Side-chain swaps in a minibinder against a thioesterase domain-containing protein

The target was a thioesterase domain-containing protein from Pseudomonadaceae.

Target sequence: MPIDPTQLQSYTQFRGIDIPLLDHLNFRYQPAGEDGGDGHLVLRVEREHLNGWNNAHGGVLMSLLDVAMALACSHADEQGRGCVTVEMKTSFLRPGGDVGEVLEAFGSVRHRTRSIAFCEAEVRNAAGETVATASGTFKYQNKPRPLADA

Starting binder sequence: SDFLEALKGLDADDLAVLDEGFEEEGVPEDVQEEIKILVAQYKSADSAAAKRHVLEIWAVIIRDDDDEVIELHIRFLARFSPEGGAILRRLLQ

Computed backbone of the complex, before any changes:
Amino acid sequence: MPIDPTQLQSYTQFRGIDIPLLDHLNFRYQPAGEDGGDGHLVLRVEREHLNGWNNAHGGVLMSLLDVAMALACSHADEQGRGCVTVEMKTSFLRPGGDVGEVLEAFGSVRHRTRSIAFCEAEVRNAAGETVATASGTFKYQNKPRPLADA
Amino acid sequence: SDFLEALKGLDADDLAVLDEGFEEEGVPEDVQEEIKILVAQYKSADSAAAKRHVLEIWAVIIRDDDDEVIELHIRFLARFSPEGGAILRRLLQ
């Protein structure tokens, strides 16, 4: 089901964190329902997201996948530790779409240890088709993320 | 699960060596799990370059950990590859 991203808060506003890149990219957060899911990221493709072929840029798709995995990583942790990307591998399976396309990014943790998480993510378009996938290794941080300033 | 797939590079003899050493040194279970993954990934890598890459990743993972934990990773890897242990130690210096 397509989502209307104009009805969602920015990811950083919802999380109370200071990540200017995500505000510039205008990533939105669809909260988890009562079914216990983690929530996910939403992006409406705008002109500033386009590659030279009028589709969402591969770097934008990679950023969605990275943040979706990081979100899952932090949600799986009882202390809510933040994490940093150690490596990721991305497959681009379909064009990301032109202006107006709505992309949803879903992350999950495949396995965790005390200090790392092995994660996966997927970006889907409004038709429910998989646009891109990723896997990655994330390292937990022992210090809190900087909070968003007023 | 992804943990079980990460371990597929270890045969029964490998696991017996690791488990015996873990018991002898009193290695905490959460550290044991990471060491098993490190050794499995190292053994599964099929070239010197791929093995070096595994070690570069693990150096990033553990460099901010306690010295005792870092040393356990290095020493247990060295039981399977003295060269691998030496490389990991150098990457962490």
């Amino acid at each position: 089901m397509p989502i209307d991203p104009t009805q969602l808060q920015s990811y950083t506003q919802f999380r109370g964190i200071d990540i200017p890149l995500l505000d510039h990219l205008n990533f939105r957060y669809q909260p988890a329902g009562e079914d216990g899911g983690d929530g996910h990221l939403v992006l409406r493709v705008e002109r500033e997201h386009l590659n030279g072929w009028n589709n969402a840029h591969g770097g934008v798709l990679m950023s969605l996948l990275d943040v979706a995995m990081a979100l899952a990583c932090s949600h799986a942790d009882e202390q809510g530790r933040g994490c940093v990307t150690v490596e990721m591998k991305t497959s681009f399976l379909r064009p990301g779409g032109d202006v107006g396309e709505v992309l949803e990014a879903f992350g999950s943790v495949r396995h965790r240890t005390r200090s790392i998480a092995f994660c996966e993510a997927e970006v889907r378009n409004a038709a429910g088709e998989t646009v891109a996938t990723a896997s990655g290794t994330f390292k937990y941080q022992n210090k809190p993320r900087p909070l968003a300033d007023a | 699960s992804d943990f079980l797939e990460a371990l597929k590079g270890l045969d029964a003899d490998d696991l017996a060596v690791l488990d015996e050493g873990f018991e002898e040194e009193g290695v905490p279970e959460d550290v044991q799990e990471e060491i098993k993954i490190l050794v499995a990934q190292y053994k599964s890598a099929d070239s010197a370059a791929a093995k070096r890459h595994v070690l570069e990743i693990w150096a990033v993972i553990i460099r901010d950990d306690d010295d005792e934990v870092i040393e356990l990773h290095i020493r247990f890897l060295a039981r399977f590859s003295p060269e691998g242990g030496a490389i990991l130690r150098r990457l962490l210096q």

All structures and binding outcomes here are computed predictions, and none was measured in an experiment.

The first candidate put asparagine in place of the binder's Asp30, in helix 3, which lay against the target's Arg114 and formed a salt bridge with it. Predicted binding was weaker. Asn30 still rested on the arginine, but a neutral amide cannot pair with its charge, which probably explained the loss.

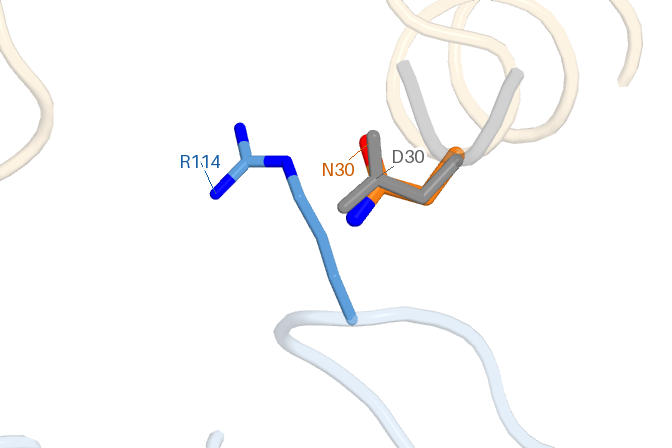
Asparagine in place of Asp30 near Arg114, with the old side chain gray, the new one orange and target residues blue. Dashes in these pictures mark polar contacts in a single prediction; the text goes by what most predictions agree on, which may be fewer bonds.

Again from the starting design, a candidate combined proline in place of Asp2, leucine in place of Phe3, tryptophan in place of Arg63 and arginine in place of Asp64. On the target, Asp2 had touched Arg110 and Phe3 had touched His111, while Arg63 grazed Lys139 and Asp64 made a salt bridge with it. The result was a predicted loss. Leu3 kept its contact and Trp63 hydrogen-bonded to Lys139 through the backbone, but Pro2 made only glancing contacts and Arg64 no steady ones. The missing salt bridge was a plausible cause, though not the only possible one.

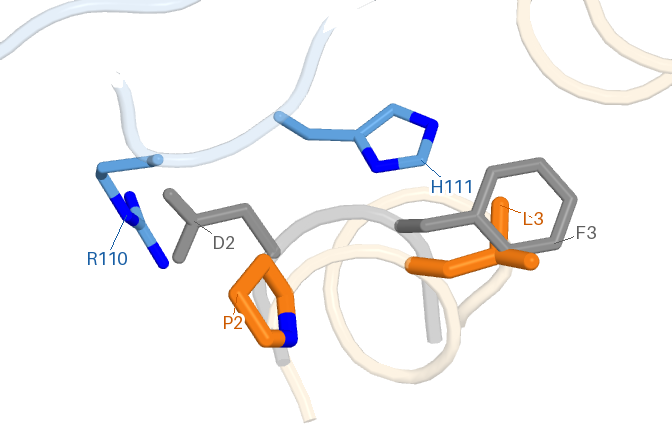
Proline in place of Asp2 and leucine in place of Phe3, with target Arg110 and His111.

Threonine in place of Asp2 came next, at a helix 1 position that leaned on the target's Arg110 and sat near the like charge of its Glu120. The modelled interaction was essentially unchanged. Thr2 touched Arg110 and His111 and removed the charge clash, which apparently had cost little. The starting design remained the running best.

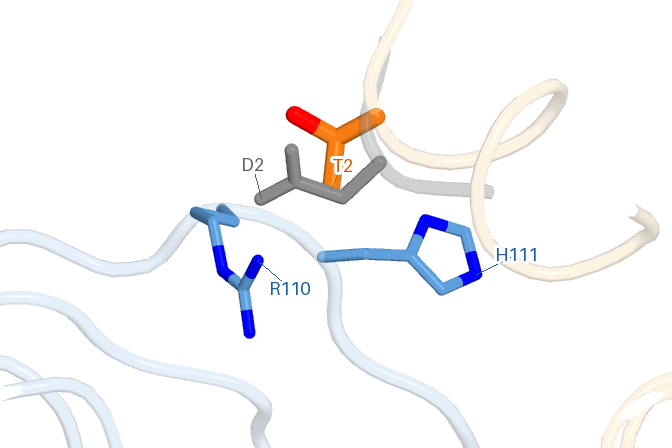
Threonine in place of Asp2, with target Arg110 and His111.

Another candidate had glutamate in place of Ile61, a helix 4 residue that nestled against the target's Ile116. It ranked far lower, and the binder could not be placed reliably on the target. Pressing a carboxylate against a hydrocarbon side chain probably cost it water without offering a polar partner in return.

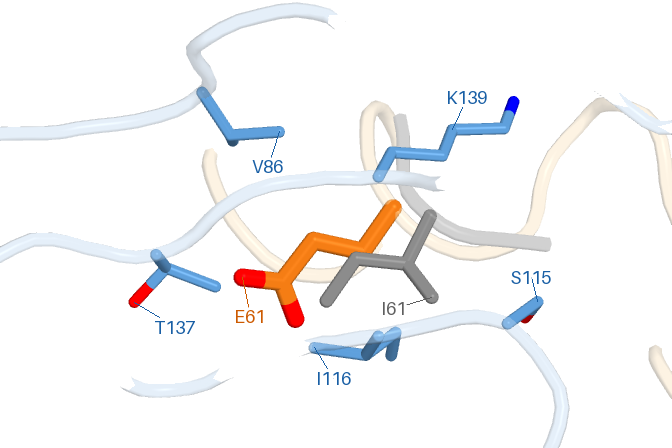
Glutamate in place of Ile61, with target Val86, Ser115, Ile116, Thr137 and Lys139.

The next carried glutamate in place of Val17, aspartate in place of Glu25, aspartate in place of Glu34 and leucine in place of Ile57. The first two, in helix 2, had no steady target contacts. Glu34 hydrogen-bonded to the target's Thr113 and Ser115 and lay along Thr113 and Arg114, while Ile57 touched its Val86 and Glu87. These swaps were predicted to destabilize the complex. Leu57 kept both partners, but Asp34 lost the close packing and a bond to the Ser115 backbone. That made its shorter reach the main suspect.

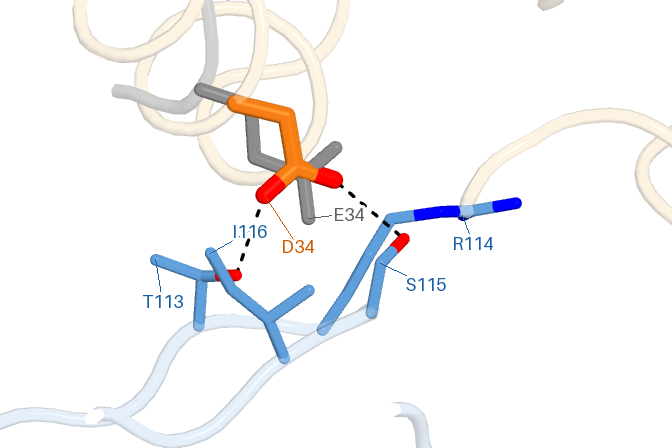
Aspartate in place of Glu34, with target Thr113, Arg114, Ser115 and Ile116.

Arginine in place of Asp64 was then tried alone, at the binder loop position that paired with the target's Lys139. The modelled interaction got weaker. Arg64 only brushed the target's Gln141, and the salt bridge from binder Asp30 to Arg114 also disappeared. Replacing an acid with a positive charge beside a lysine likely traded attraction for repulsion.

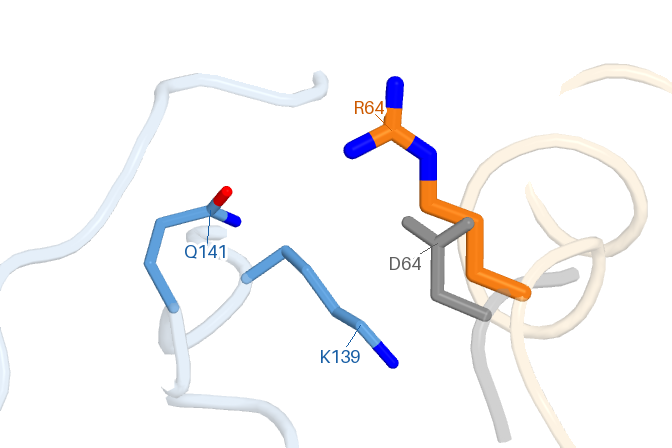
Arginine in place of Asp64, with target Lys139 and Gln141.

Phenylalanine in place of Gln41 changed a helix 3 residue that had scarcely reached the target's Phe118. This gave a predicted gain. Phe41 settled against Phe118, and binder Glu34 made additional contacts along target residues Arg114 to Ile116, although the binder let go of Glu87. An aromatic ring probably covered the nonpolar Phe118 better than a polar amide had. This candidate became the running best.

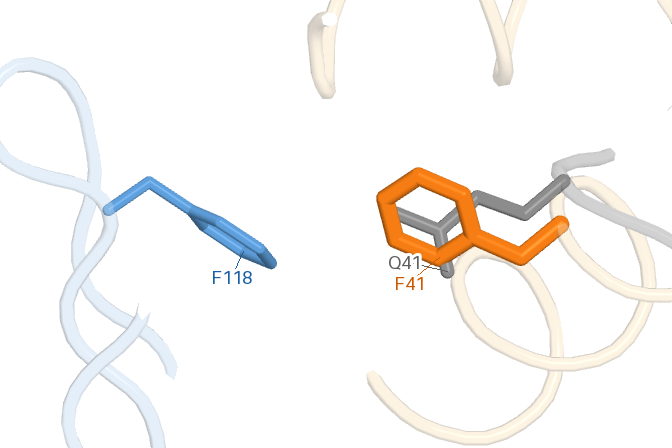
Phenylalanine in place of Gln41, with target Phe118.

On that background came tryptophan in place of Asp30, asparagine in place of Ile37, glutamine in place of Ile61 and histidine in place of Asp64. The two aspartates had paired with the target's Arg114 and Lys139, and the isoleucines had covered its Phe118 and Ile116. Predicted binding was much weaker, with no dependable placement of the binder. Removing charge pairs while making nonpolar contacts polar was probably too much at once, but no single swap could be blamed.

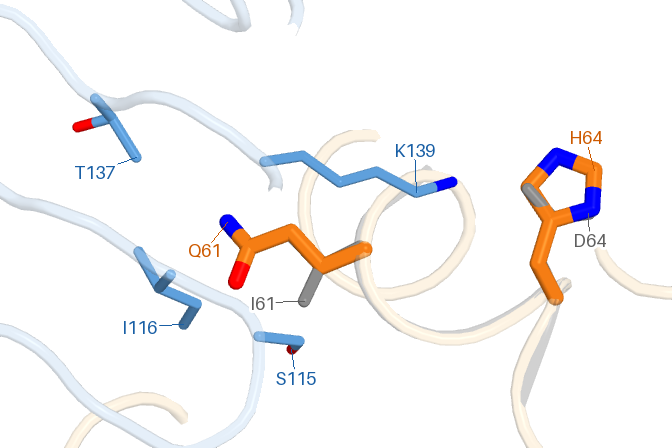
Glutamine in place of Ile61 and histidine in place of Asp64, laid onto the earlier design's pose, with target Ser115, Ile116, Thr137 and Lys139.

Aspartate in place of Glu34 was next tested by itself. In the running best, this glutamate lay along the target loop from Thr113 to Ile116, hydrogen-bonding to both side chains and backbone. The candidate ranked lower. Asp34 kept most of the hydrogen bonds and even gained a salt bridge with Arg114, but it lost all its packing, and neighboring binder Glu33 lost its bond to the target's His111. Side-chain length seemed to matter as well as charge.

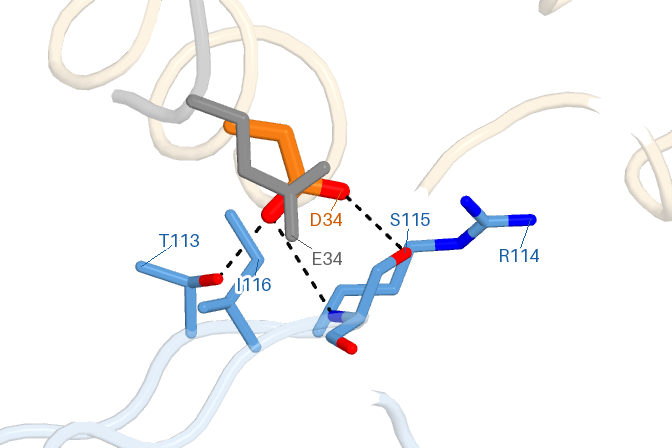
Aspartate in place of Glu34, with target Thr113, Arg114, Ser115 and Ile116.

The following candidate had glutamate in place of Phe3, phenylalanine in place of Ile37, lysine in place of Ile57 and phenylalanine in place of His73. Phe3 had touched the target's His111 and Phe118, Ile37 its Phe118 and Ile57 its Val86, while His73, in helix 5, had no steady partner. Together they were predicted to stabilize the complex. Glu3 formed a salt bridge with Arg110 while staying against Phe118, and Phe37 spread across His111, Thr113 and Phe118. Lys57 paired with Glu87 and hydrogen-bonded to Thr137, whereas Phe73 only skimmed Arg114. The salt bridge to Arg114 from binder Asp30 gave way to one from Glu34. Better charge matching and broader aromatic cover were likely contributors, though their shares could not be separated. All four swaps joined Phe41 in the running best.

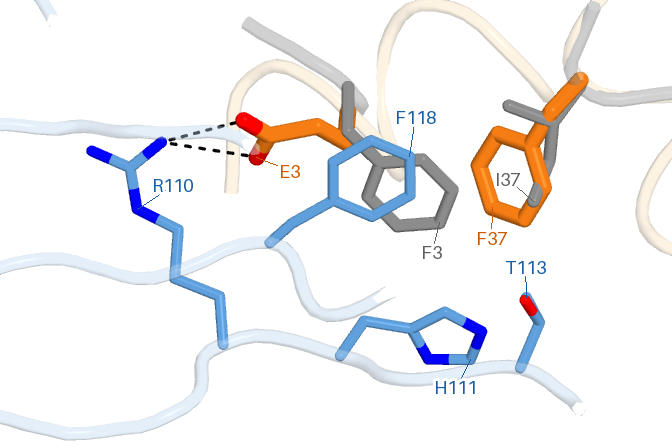
Phenylalanine in place of Ile37 and glutamate in place of Phe3, with target Arg110, His111, Thr113 and Phe118.

Aspartate in place of Glu34 returned in this new setting, where the glutamate had a salt bridge with the target's Arg114 in addition to its hydrogen bonds and packing along the loop. The predicted loss was large. Asp34 kept the salt bridge and the side-chain bonds to Thr113 and Ser115, but gave up the packing and the bond to the Ser115 backbone. Glutamate's extra methylene again appeared necessary for a close fit.

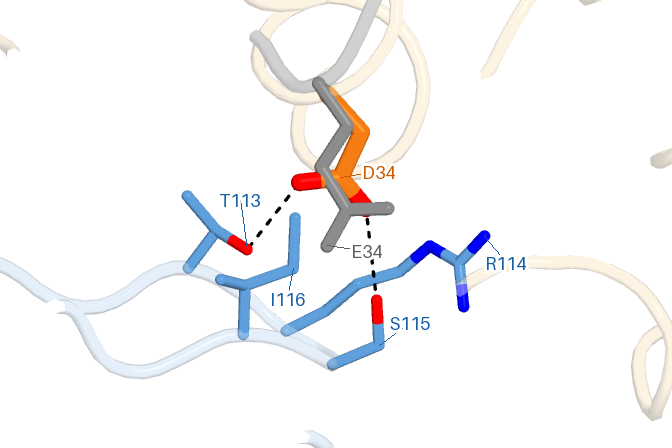
Aspartate in place of Glu34, with target Thr113, Arg114, Ser115 and Ile116.

Glutamate in place of Arg63 altered a helix 4 residue that had no steady contact with the target. Predicted binding stayed about level, and the swap was not carried forward. Glu63 did form a salt bridge with the target's Lys139. Binder Asp64 already paired with that lysine, so a second acid may have had little to add.

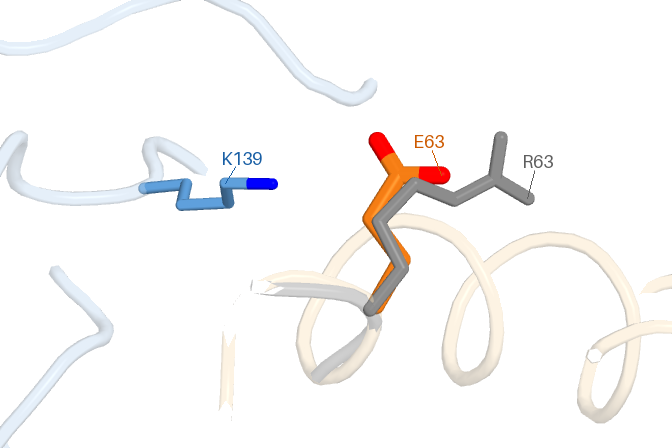
Glutamate in place of Arg63, with target Lys139.

Then came aspartate in place of Glu33, the helix 3 residue that hydrogen-bonded to the target's His111 and rested on its Thr113. The modelled interaction weakened. Asp33 held neither contact, presumably because the shorter side chain could not span the gap.

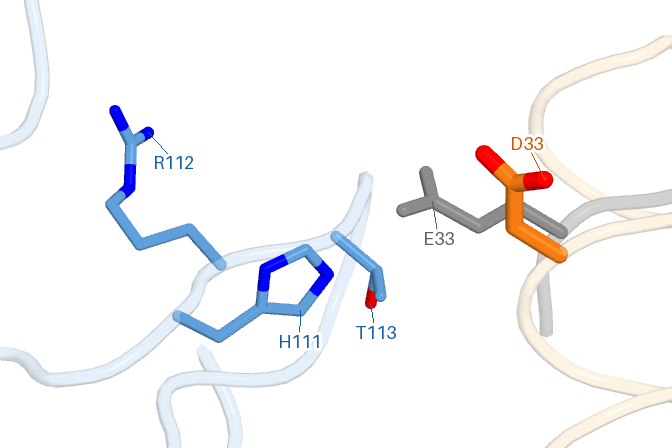
Aspartate in place of Glu33, with target His111, Arg112 and Thr113.

Tyrosine in place of Phe37 added a hydroxyl to the ring that covered the target's His111, Thr113 and Phe118. This candidate ranked lower. Tyr37 touched the same residues, and only a contact between binder Ser1 and target Arg110 was lost, so the contacts did not really explain the result. The hydroxyl may have been partly buried without a hydrogen-bonding partner.

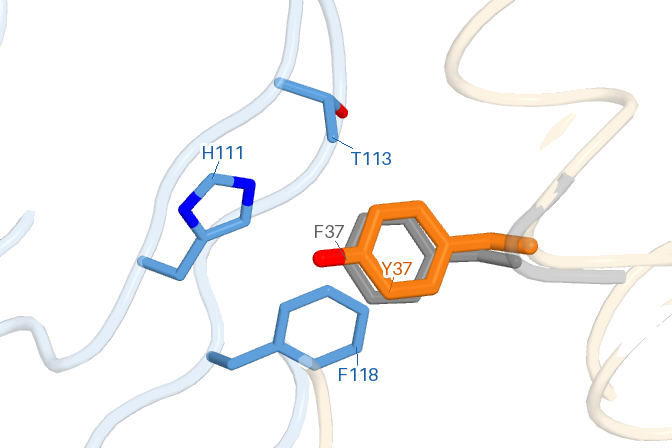
Tyrosine in place of Phe37, with target His111, Thr113 and Phe118.

Another candidate combined aspartate in place of Glu3, aspartate in place of Glu33, leucine in place of Phe41 and proline in place of Asp64. The old residues had engaged the target's Arg110, His111, Phe118 and Lys139, respectively. Predicted binding fell sharply. Asp3 lost its salt bridge and sat near the like charge of the target's Glu87, Asp33 and Leu41 made no steady contacts, and Pro64 merely grazed Lys139. The damage probably accumulated across these sites.

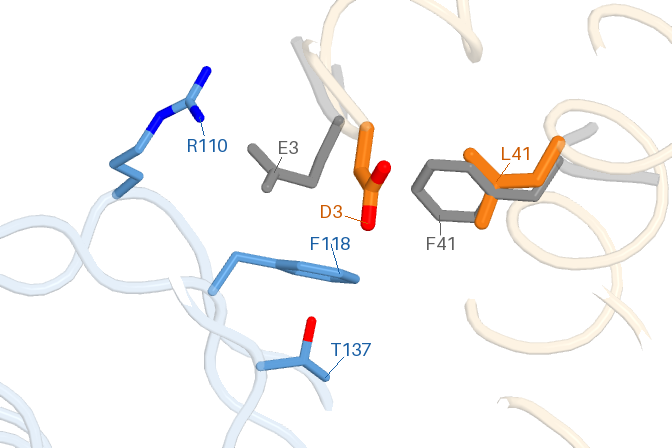
Aspartate in place of Glu3 and leucine in place of Phe41, with target Arg110, Phe118 and Thr137.

Leucine in place of Glu33 was tried along with tyrosine in place of Phe37, arginine in place of His53 and tyrosine in place of Lys57. Glu33 and Phe37 had met the target around His111 and Thr113, while His53 and Lys57, in helix 4, both held its Glu87. The candidate ranked far lower, and its position on the target was uncertain. Leucine could not supply the bond to His111, nor tyrosine the salt bridge to Glu87, and Tyr37 had already been unfavorable alone, so several causes were plausible.

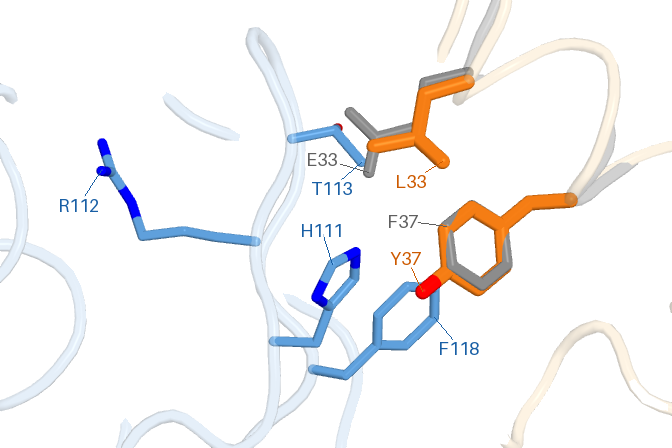
Tyrosine in place of Phe37 and leucine in place of Glu33, with target His111, Arg112, Thr113 and Phe118.

A further candidate had leucine in place of Glu33, aspartate in place of Glu34, threonine in place of Phe41 and isoleucine in place of Phe73. The glutamates had gripped the target between His111 and Ile116, Phe41 had covered its Phe118, and Phe73 had lightly touched its Arg114. These swaps were predicted to destabilize the complex greatly, and no reliable bound arrangement emerged. Asp34 alone had been very costly in this background, and the changes at 33 and 41 may have compounded that.

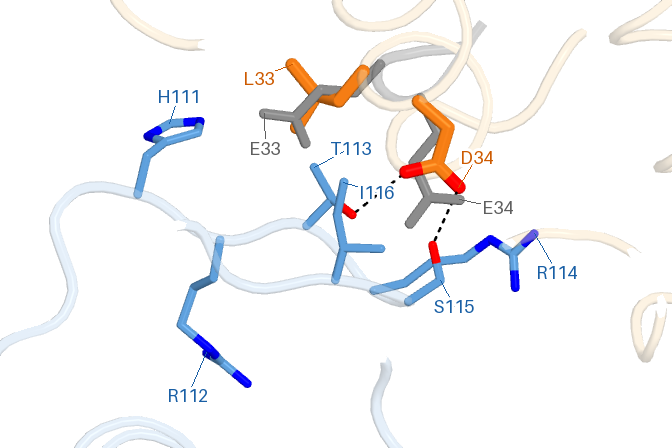
Aspartate in place of Glu34 and leucine in place of Glu33, with target His111, Arg112, Thr113, Arg114, Ser115 and Ile116.

The best design overall carried Glu3, Phe37, Phe41, Lys57 and Phe73. It ranked higher than the start, and its interface was predicted with confidence.

Final binder sequence: SDELEALKGLDADDLAVLDEGFEEEGVPEDVQEEIKFLVAFYKSADSAAAKRHVLEKWAVIIRDDDDEVIELFIRFLARFSPEGGAILRRLLQ

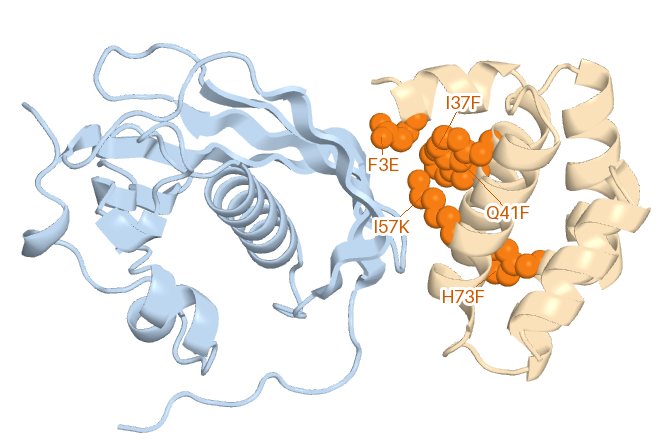
The final complex, with the target pale blue, the binder pale orange and side chains that differ from the start as orange spheres.

For this target, the predictions favored a nonpolar center ringed by well-matched polar groups. The center needed hydrophobic side chains: phenylalanine at binder position 41 against the target's Phe118, phenylalanine rather than tyrosine at 37, and isoleucine at 61 against its Val86 and Ile116. Binder positions 33 and 34 needed the full length of glutamate to engage the target's His111 and its loop from Thr113 to Ser115.

Around the edge, the predictions favored acids at binder positions 30 and 64, facing the target's Arg114 and Lys139, with binder Asp65 also pairing with Arg114. The best design matched its Glu3 to the target's Arg110 and its His53 and Lys57 to Glu87, although none of these was tested alone. The changes to avoid were a charge at 61, arginine at 64 and shortening Glu33 or Glu34, while a second acid for Lys139 brought no predicted benefit.